# Nanobody mutations against an HPt domain-containing protein

The target is an HPt domain-containing protein from Phyllobacteriaceae.

Target sequence: MLALFVQQALSVRDKIVDADLKDRLLLAHGLKGSARGVGAFAIADCATEIERSPEDGQTLKRLGKLIDEVRDFIAAINR

Starting nanobody sequence: QVQLQESGGGLVQPGGSLRLSCAASGSISSFKFMGWYRQPPGKQREWVATILSSGIKLYADSVKGRFAISRDNAKNTVYLQMNDLKPEDTAVYYCNAHSSTSVSWGQGTQVTVSS

A model of the two together, with the target as the first chain:
């Protein structure tokens, strides 16, 4: 369900930058799976890049932007 | 204001395919997202698929795996590839686009899936 995905994604966005590397990999792995489940493949790809290079701040920033975009879409259609 | 025009609808047998096009009168690169809705006979309009400016594609559960949204910014056009069509997919399909300040709708194209 898209609404449940957005709730998880927002939680990951809020936690992942300050997480230690072990927790960051766990958060990225979980997000990758649920993003694929809803068809948000750009988010899943971004999560995969974090798993491979967990200290890449640019990828973490891009992930946050992608998650914000999905949040904004859901808010617009739920009015 | 940007105008949207759908095309590609028609009559198709169950299991068939159609590709819908939504041509915009101006640049689509400034929209936050564009998408497709449909209104089945006697029912309210329902969301089908959306493409976000980042390229993220989102689908309603009823069409996942069968429909694919895409866009071509050079042609200012969004597409909906519809495969494995079912009678339940019969509807008028509407394109829409959201900017930060406005919402635009097309006039709709009829898709009929019947034997």
């Amino acid at each position: 369900m898209l609404a449940l995905f957005v709730q998880q994604a927002l939680s990951v966005r809020d936690k992942i930058v300050d997480a230690d590397l072990k927790d960051r990999l766990l958060l990225a792995h979980g997000l990758k799976g649920s993003a694929r489940g809803v068809g948000a493949f750009a988010i899943a790809d971004c999560a995969t890049e974090i798993e491979r290079s967990p200290e890449d701040g640019q990828t973490l920033k891009r992930l946050g932007k992608l998650i914000d975009e999905v949040r904004d879409f859901i808010a617009a259609i739920n009015r | 204001q940007v105008q949207l025009q759908e095309s590609g609808g028609g009559l198709v047998q169950p299991g068939g395919s159609l590709r819908l096009s939504c041509a915009a009168s101006g640049s689509i690169s400034s929209f936050k997202f564009m998408g497709w809705y449909r209104q089945p006979p006697g029912k309210q309009r329902e969301w089908v698929a959306t493409i976000l400016s980042s390229g993220i594609k989102l689908y309603a559960d009823s069409v996942k795996g069968r429909f694919a949204i895409s866009r071509d910014n050079a042609k200012n056009t969004v597409y909906l590839q519809m495969n494995d069509l079912k009678p339940e997919d019969t509807a008028v399909y509407y394109c829409n686009a959201h900017s930060s300040t406005s919402v635009s709708w097309g006039q709709g194209t009829q898709v009929t899936v019947s034997s």

Every complex described here is a computed model, and every binding outcome is a prediction drawn from those models rather than a measurement.

## The binder's CDRs and the target's helical face

Is the T50→W + K57→L variant (numbered sequentially along the chain) predicted to bind less well than the starting nanobody? Yes, less well. Binder T50 rests against target F73. Tryptophan keeps that contact and reaches target I77, binder F33 gains target D72, and position 57 stays at the fringe. The added contacts do not explain the decline. The starting nanobody remains the parent sequence, meaning the best design so far, from which each variant is made.

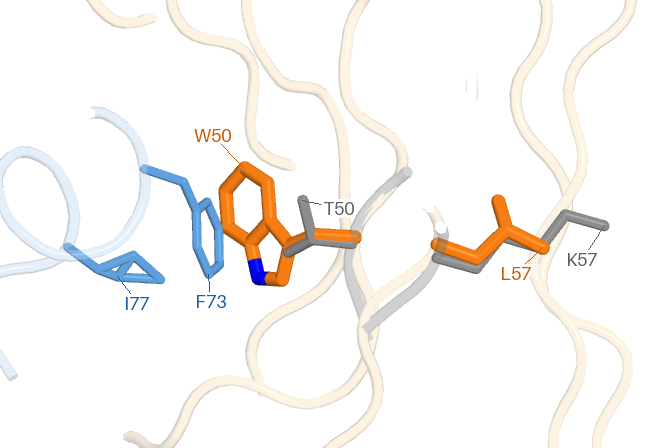
T50→W + K57→L near target F73 and I77, with old side chains in gray, new ones in orange and target residues in blue. The close-ups each come from a single predicted structure, whose polar contacts are dashed; the description keeps to bonds found in a majority of the models.

Is F33→Y + L58→M harmful or helpful to predicted binding? Very harmful, apparently. Binder F33 touches target F73 and A76, whereas tyrosine touches only F73. Methionine at 58 meets target L2 and F73, as leucine does. Its more flexible chain may fill that space less snugly, but this pair cannot show which mutation is responsible.

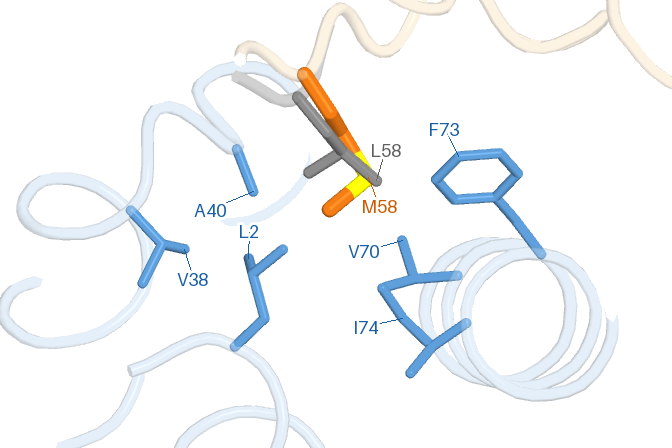
L58→M among target L2, V38, A40, V70, F73 and I74.

Does H98→M + V103→E tend to improve or spoil modeled binding? It tends to improve it, and both mutations enter the parent sequence. In the binder's CDR3, H98 has no stable target contact, but methionine reaches target A76, and binder F33 gains target D72. Position 103 makes no lasting contact with either side chain. A wider nonpolar patch is a plausible cause, although neither mutation is tested alone.

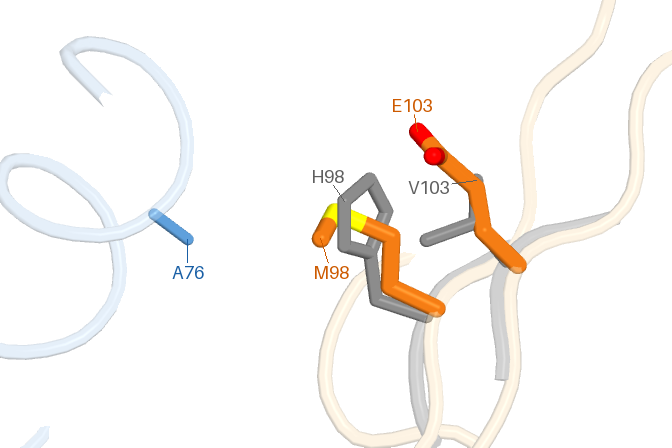
H98→M + V103→E, shown with target A76.

## CDR2, CDR1 and the target's nonpolar patches

Judge the I56→L + K57→P variant: does predicted binding drop? Yes, it drops steeply. Binder I56 lies against target A42, I43, L66 and V70, while leucine retains only A42 and L66. Proline at 57 just grazes target A42, and binder S53 loses a backbone hydrogen bond to target E69. Leucine branches farther from the backbone than isoleucine, so it may fit differently despite being similarly nonpolar.

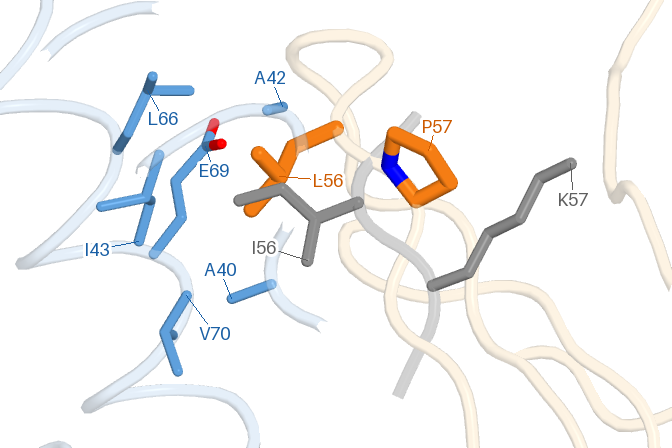
I56→L + K57→P beside target A40, A42, I43, L66, E69 and V70.

How does F33→V + K57→G stack up against the parent sequence on predicted binding? Far behind it. Binder F33 normally covers target D72, F73 and A76, and binder K57 brushes target G39 and A40. The variant cannot be placed reliably on the target, so its contacts are unknown. Valine may be too short to replace the ring, and glycine may loosen CDR2.

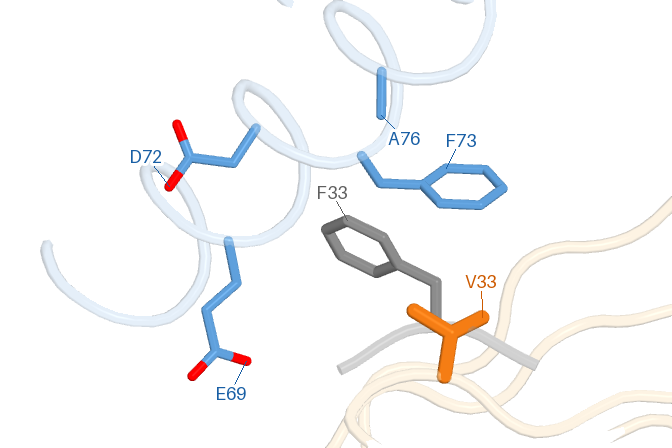
F33→V, shown with target E69, D72, F73 and A76.

Is the F33→I + L52→F variant expected to bind less well than the parent sequence? Yes, much less well. Binder F33 and L52 both meet target F73 in the parent sequence, with L52 also touching target E69 and V70. No trustworthy arrangement emerges for the variant. Removing a ring at one position and adding one at the other may spoil the fit around target F73.

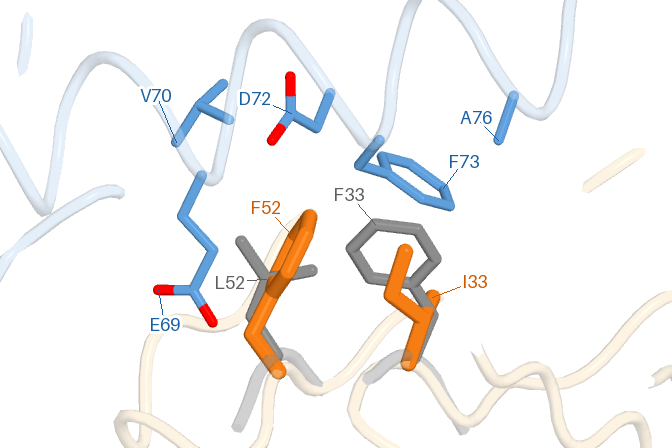
F33→I + L52→F laid onto the parent sequence's pose, with target E69, V70, D72, F73 and A76.

Is K32→H + I56→V harmful or helpful in the models? Very harmful, apparently. Binder K32 only skims target E69, while binder I56 fills the patch formed by target A42, I43, L66 and V70. Valine is one carbon smaller and could leave a gap. The variant's position on the target is uncertain, however, and the histidine may also matter.

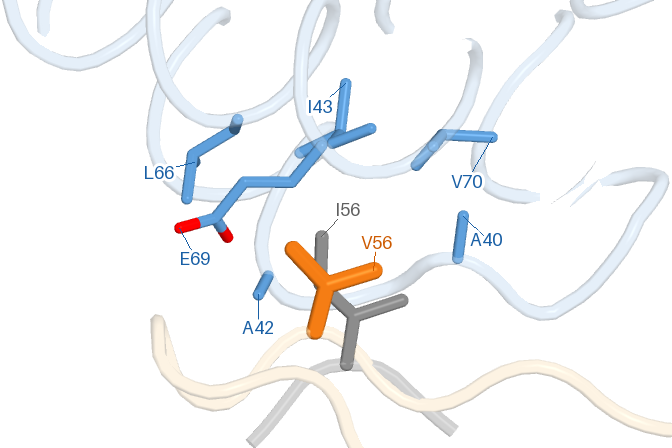
I56→V, shown with target A40, A42, I43, L66, E69 and V70.

Would you expect I56→Q + K57→P to improve or spoil binding? It is predicted to improve it, and both mutations are carried forward. Glutamine gives up isoleucine's contacts with target L66 and V70, settles against A40, A42 and I43, and hydrogen-bonds to the target backbone at F41 and A42. Proline lightly touches target G39 through A42. Binder L58, Y59 and K64 gain contacts with target V70, G39 and G37, respectively.

The earlier I56→L + K57→P variant differs only at 56, so with proline alongside, glutamine is clearly favored over leucine. Its amide probably satisfies backbone groups left exposed where a target loop becomes a helix.

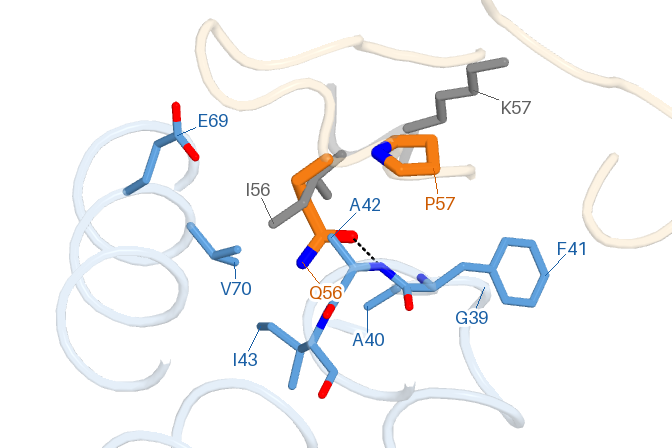
I56→Q + K57→P beside target G39, A40, F41, A42, I43, E69 and V70.

Judge Q56→L + P57→Q: does computed binding drop? Yes, it drops a long way. Leucine recovers target L66 and V70, but its side chain cannot hydrogen-bond to the backbone of F41 and A42. Glutamine at 57 merely brushes target G39 and A40. Binder Y59 and K64 lose target G39 and G37, and binder S53 loses its backbone bond to target E69. Nonpolar contact seems a poor substitute for this network.

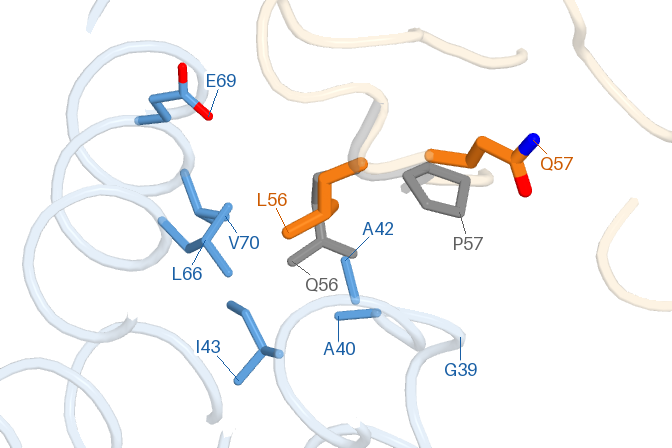
Q56→L + P57→Q beside target G39, A40, A42, I43, L66, E69 and V70.

## Around target F73 and E69

How does F33→Y + M34→V compare with the parent sequence on predicted binding? It comes out ahead, and becomes the new parent sequence. Tyrosine keeps target F73 but gives up D72 and A76, while neither side chain at binder position 34 steadily touches the target. These contacts do not explain the gain. F33→Y fares poorly alongside L58→M in the starting nanobody, so its value may depend on its neighbors, or the partner mutations may drive both results.

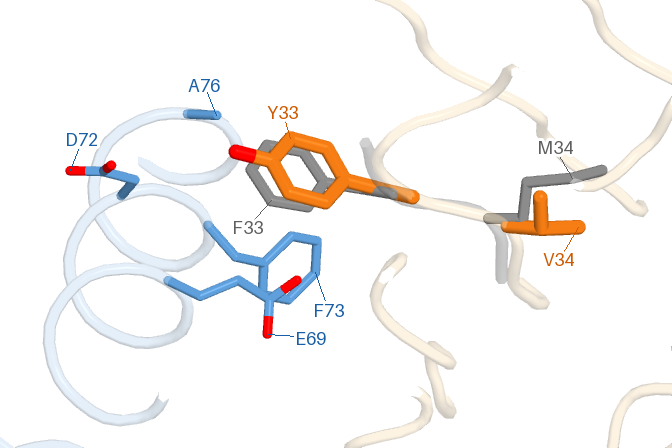
F33→Y + M34→V near target E69, D72, F73 and A76.

Is the S54→Y + Q56→W variant predicted to bind less well than the parent sequence? Yes, far less well. Binder S54 hydrogen-bonds to target E69, and binder Q56 to the target backbone at F41 and A42. The variant yields no dependable complex. Two bulky rings probably crowd sites that suit slimmer polar groups, though either might be enough.

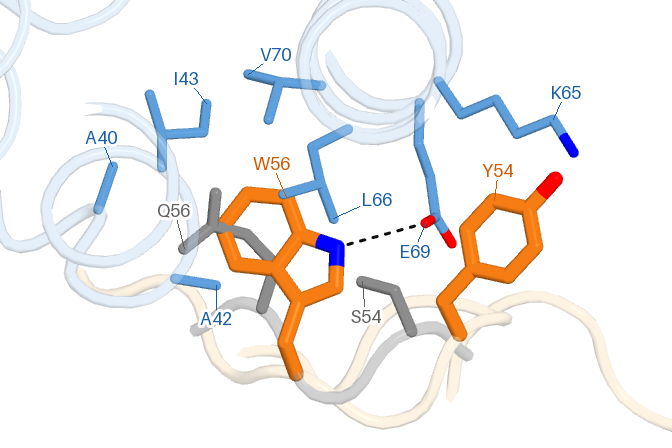
S54→Y + Q56→W, shown with target A40, A42, I43, K65, L66, E69 and V70.

Is L52→I + Y59→T harmful or helpful to modeled binding? Harmful, apparently. Isoleucine at 52 keeps target E69 and V70 but loses F73. Binder Y59 leans on target G39, whereas threonine only grazes V38. Binder S53 also loses its hydrogen bonds to target E69, and binder S54 its backbone bond. Branching close to the backbone at 52 may shift these neighboring serines.

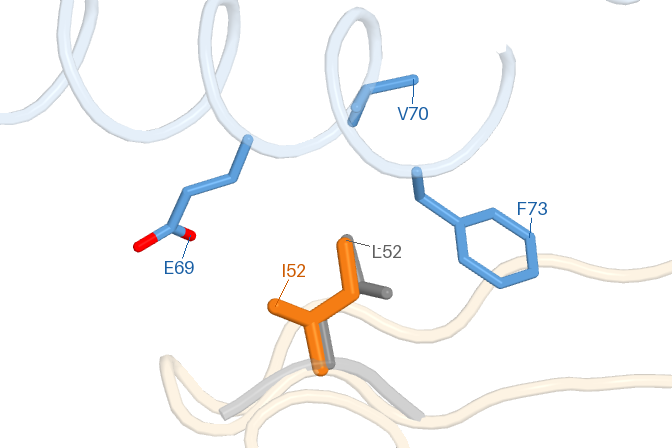
L52→I beside target E69, V70 and F73.

Can you tell whether Y33→F + P57→A tends to improve or spoil predicted binding? It tends to spoil it badly. Phenylalanine regains target D72 and A76. However, binder P57 now rests on target F41 in the parent sequence, and alanine only skims G39. Binder Q56 loses its bonds to the target backbone, and binder Y59 loses target G39. Proline's rigidity may hold the glutamine in position, although the change at 33 could contribute.

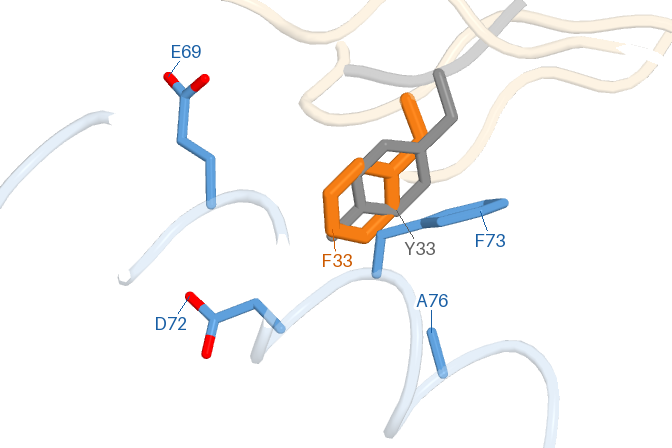
Y33→F near target E69, D72, F73 and A76.

Judge the T50→D + S53→N variant: does expected binding drop? Yes, it drops sharply. Binder T50 touches target F73, and binder S53 hydrogen-bonds to target E69. The models settle on no convincing placement for the variant. Burying aspartate's charge beside an aromatic ring is probably costly, and asparagine may be too long to reproduce serine's bonds.

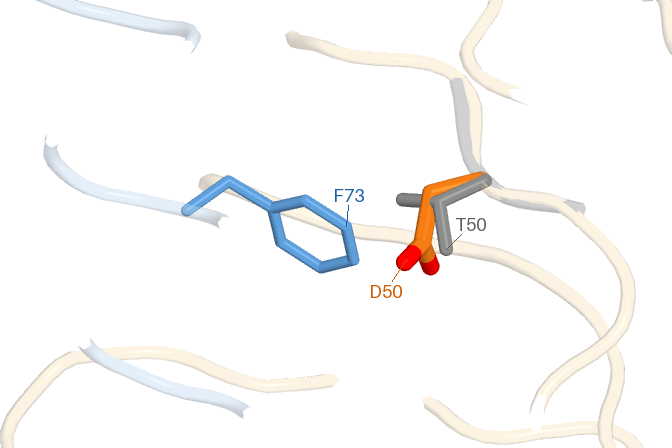
T50→D laid onto the parent sequence's pose, with target F73.

How does T50→M + S54→H stack up against the parent sequence on computed binding? Far behind it. Again the original residues serve target F73 and E69, and again the new complex is too uncertain to read. Both replacements are larger, so crowding is a reasonable guess, as is disruption of the hydrogen bonds from binder position 54.

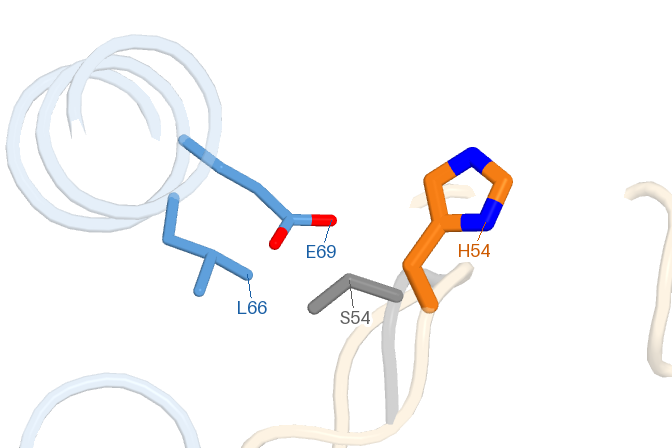
S54→H laid onto the parent sequence's pose, with target L66 and E69.

Is the Y33→R + L58→A variant predicted to bind less well than the parent sequence? Yes, by a wide margin. Binder Y33 and L58 normally meet target F73, with L58 also against V70. The variant sits differently: arginine forms a salt bridge with target E55 and a hydrogen bond to the backbone of target V17, but lies near the like charge of target R24. Alanine touches target E55. Stripping the cover from F73 likely undermines the original arrangement.

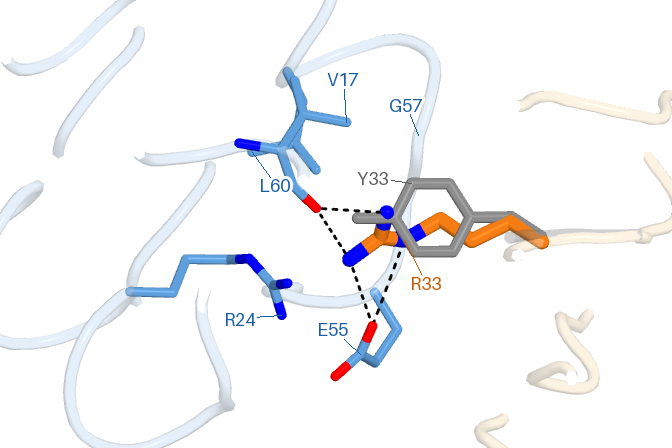
Y33→R with the old binder laid onto the new pose, near target V17, R24, E55, G57 and L60.

## The interface as a whole

The best design carries F33→Y + M34→V + I56→Q + K57→P + H98→M + V103→E. Its interface is modeled with confidence, and it is predicted to bind far better than the starting nanobody.

Final sequence: QVQLQESGGGLVQPGGSLRLSCAASGSISSFKYVGWYRQPPGKQREWVATILSSGQPLYADSVKGRFAISRDNAKNTVYLQMNDLKPEDTAVYYCNAMSSTSESWGQGTQVTVSS

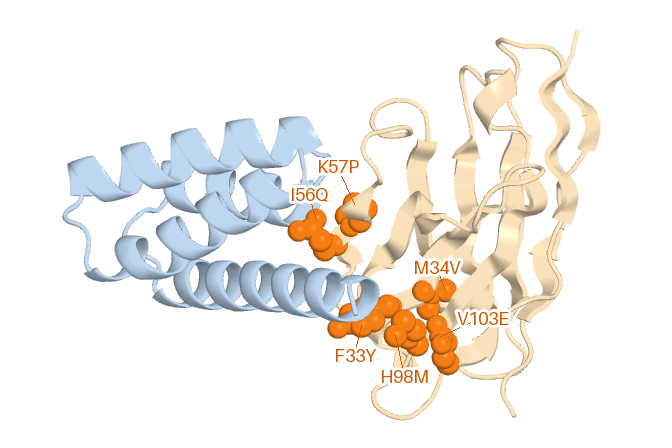
The final complex, with the target in pale blue, the binder in pale orange and side chains that differ from the start as orange spheres.

The predictions favor a binder that surrounds target F73 with uncharged side chains: aromatic rings at binder positions 33 and 47, a compact threonine at 50, and leucines at 52 and 58. They favor small hydrogen-bonding residues, binder S53 and S54, at target E69. Where the target helix begins at F41 and A42, they favor binder Q56 bonding to the backbone with P57 beside it, while binder Y59 and K64 cover target G37 through G39. Binder Y33 with V34, and M98 with E103, are supported only as pairs.

With the caution that every mutation is tested alongside another, the predictions argue against charged or much smaller side chains around target F73, extra bulk at binder positions 50 and 54, and leucine, valine or tryptophan at 56. They give no reliable reward for extra contacts, particularly when these come at the expense of CDR2's hydrogen bonds.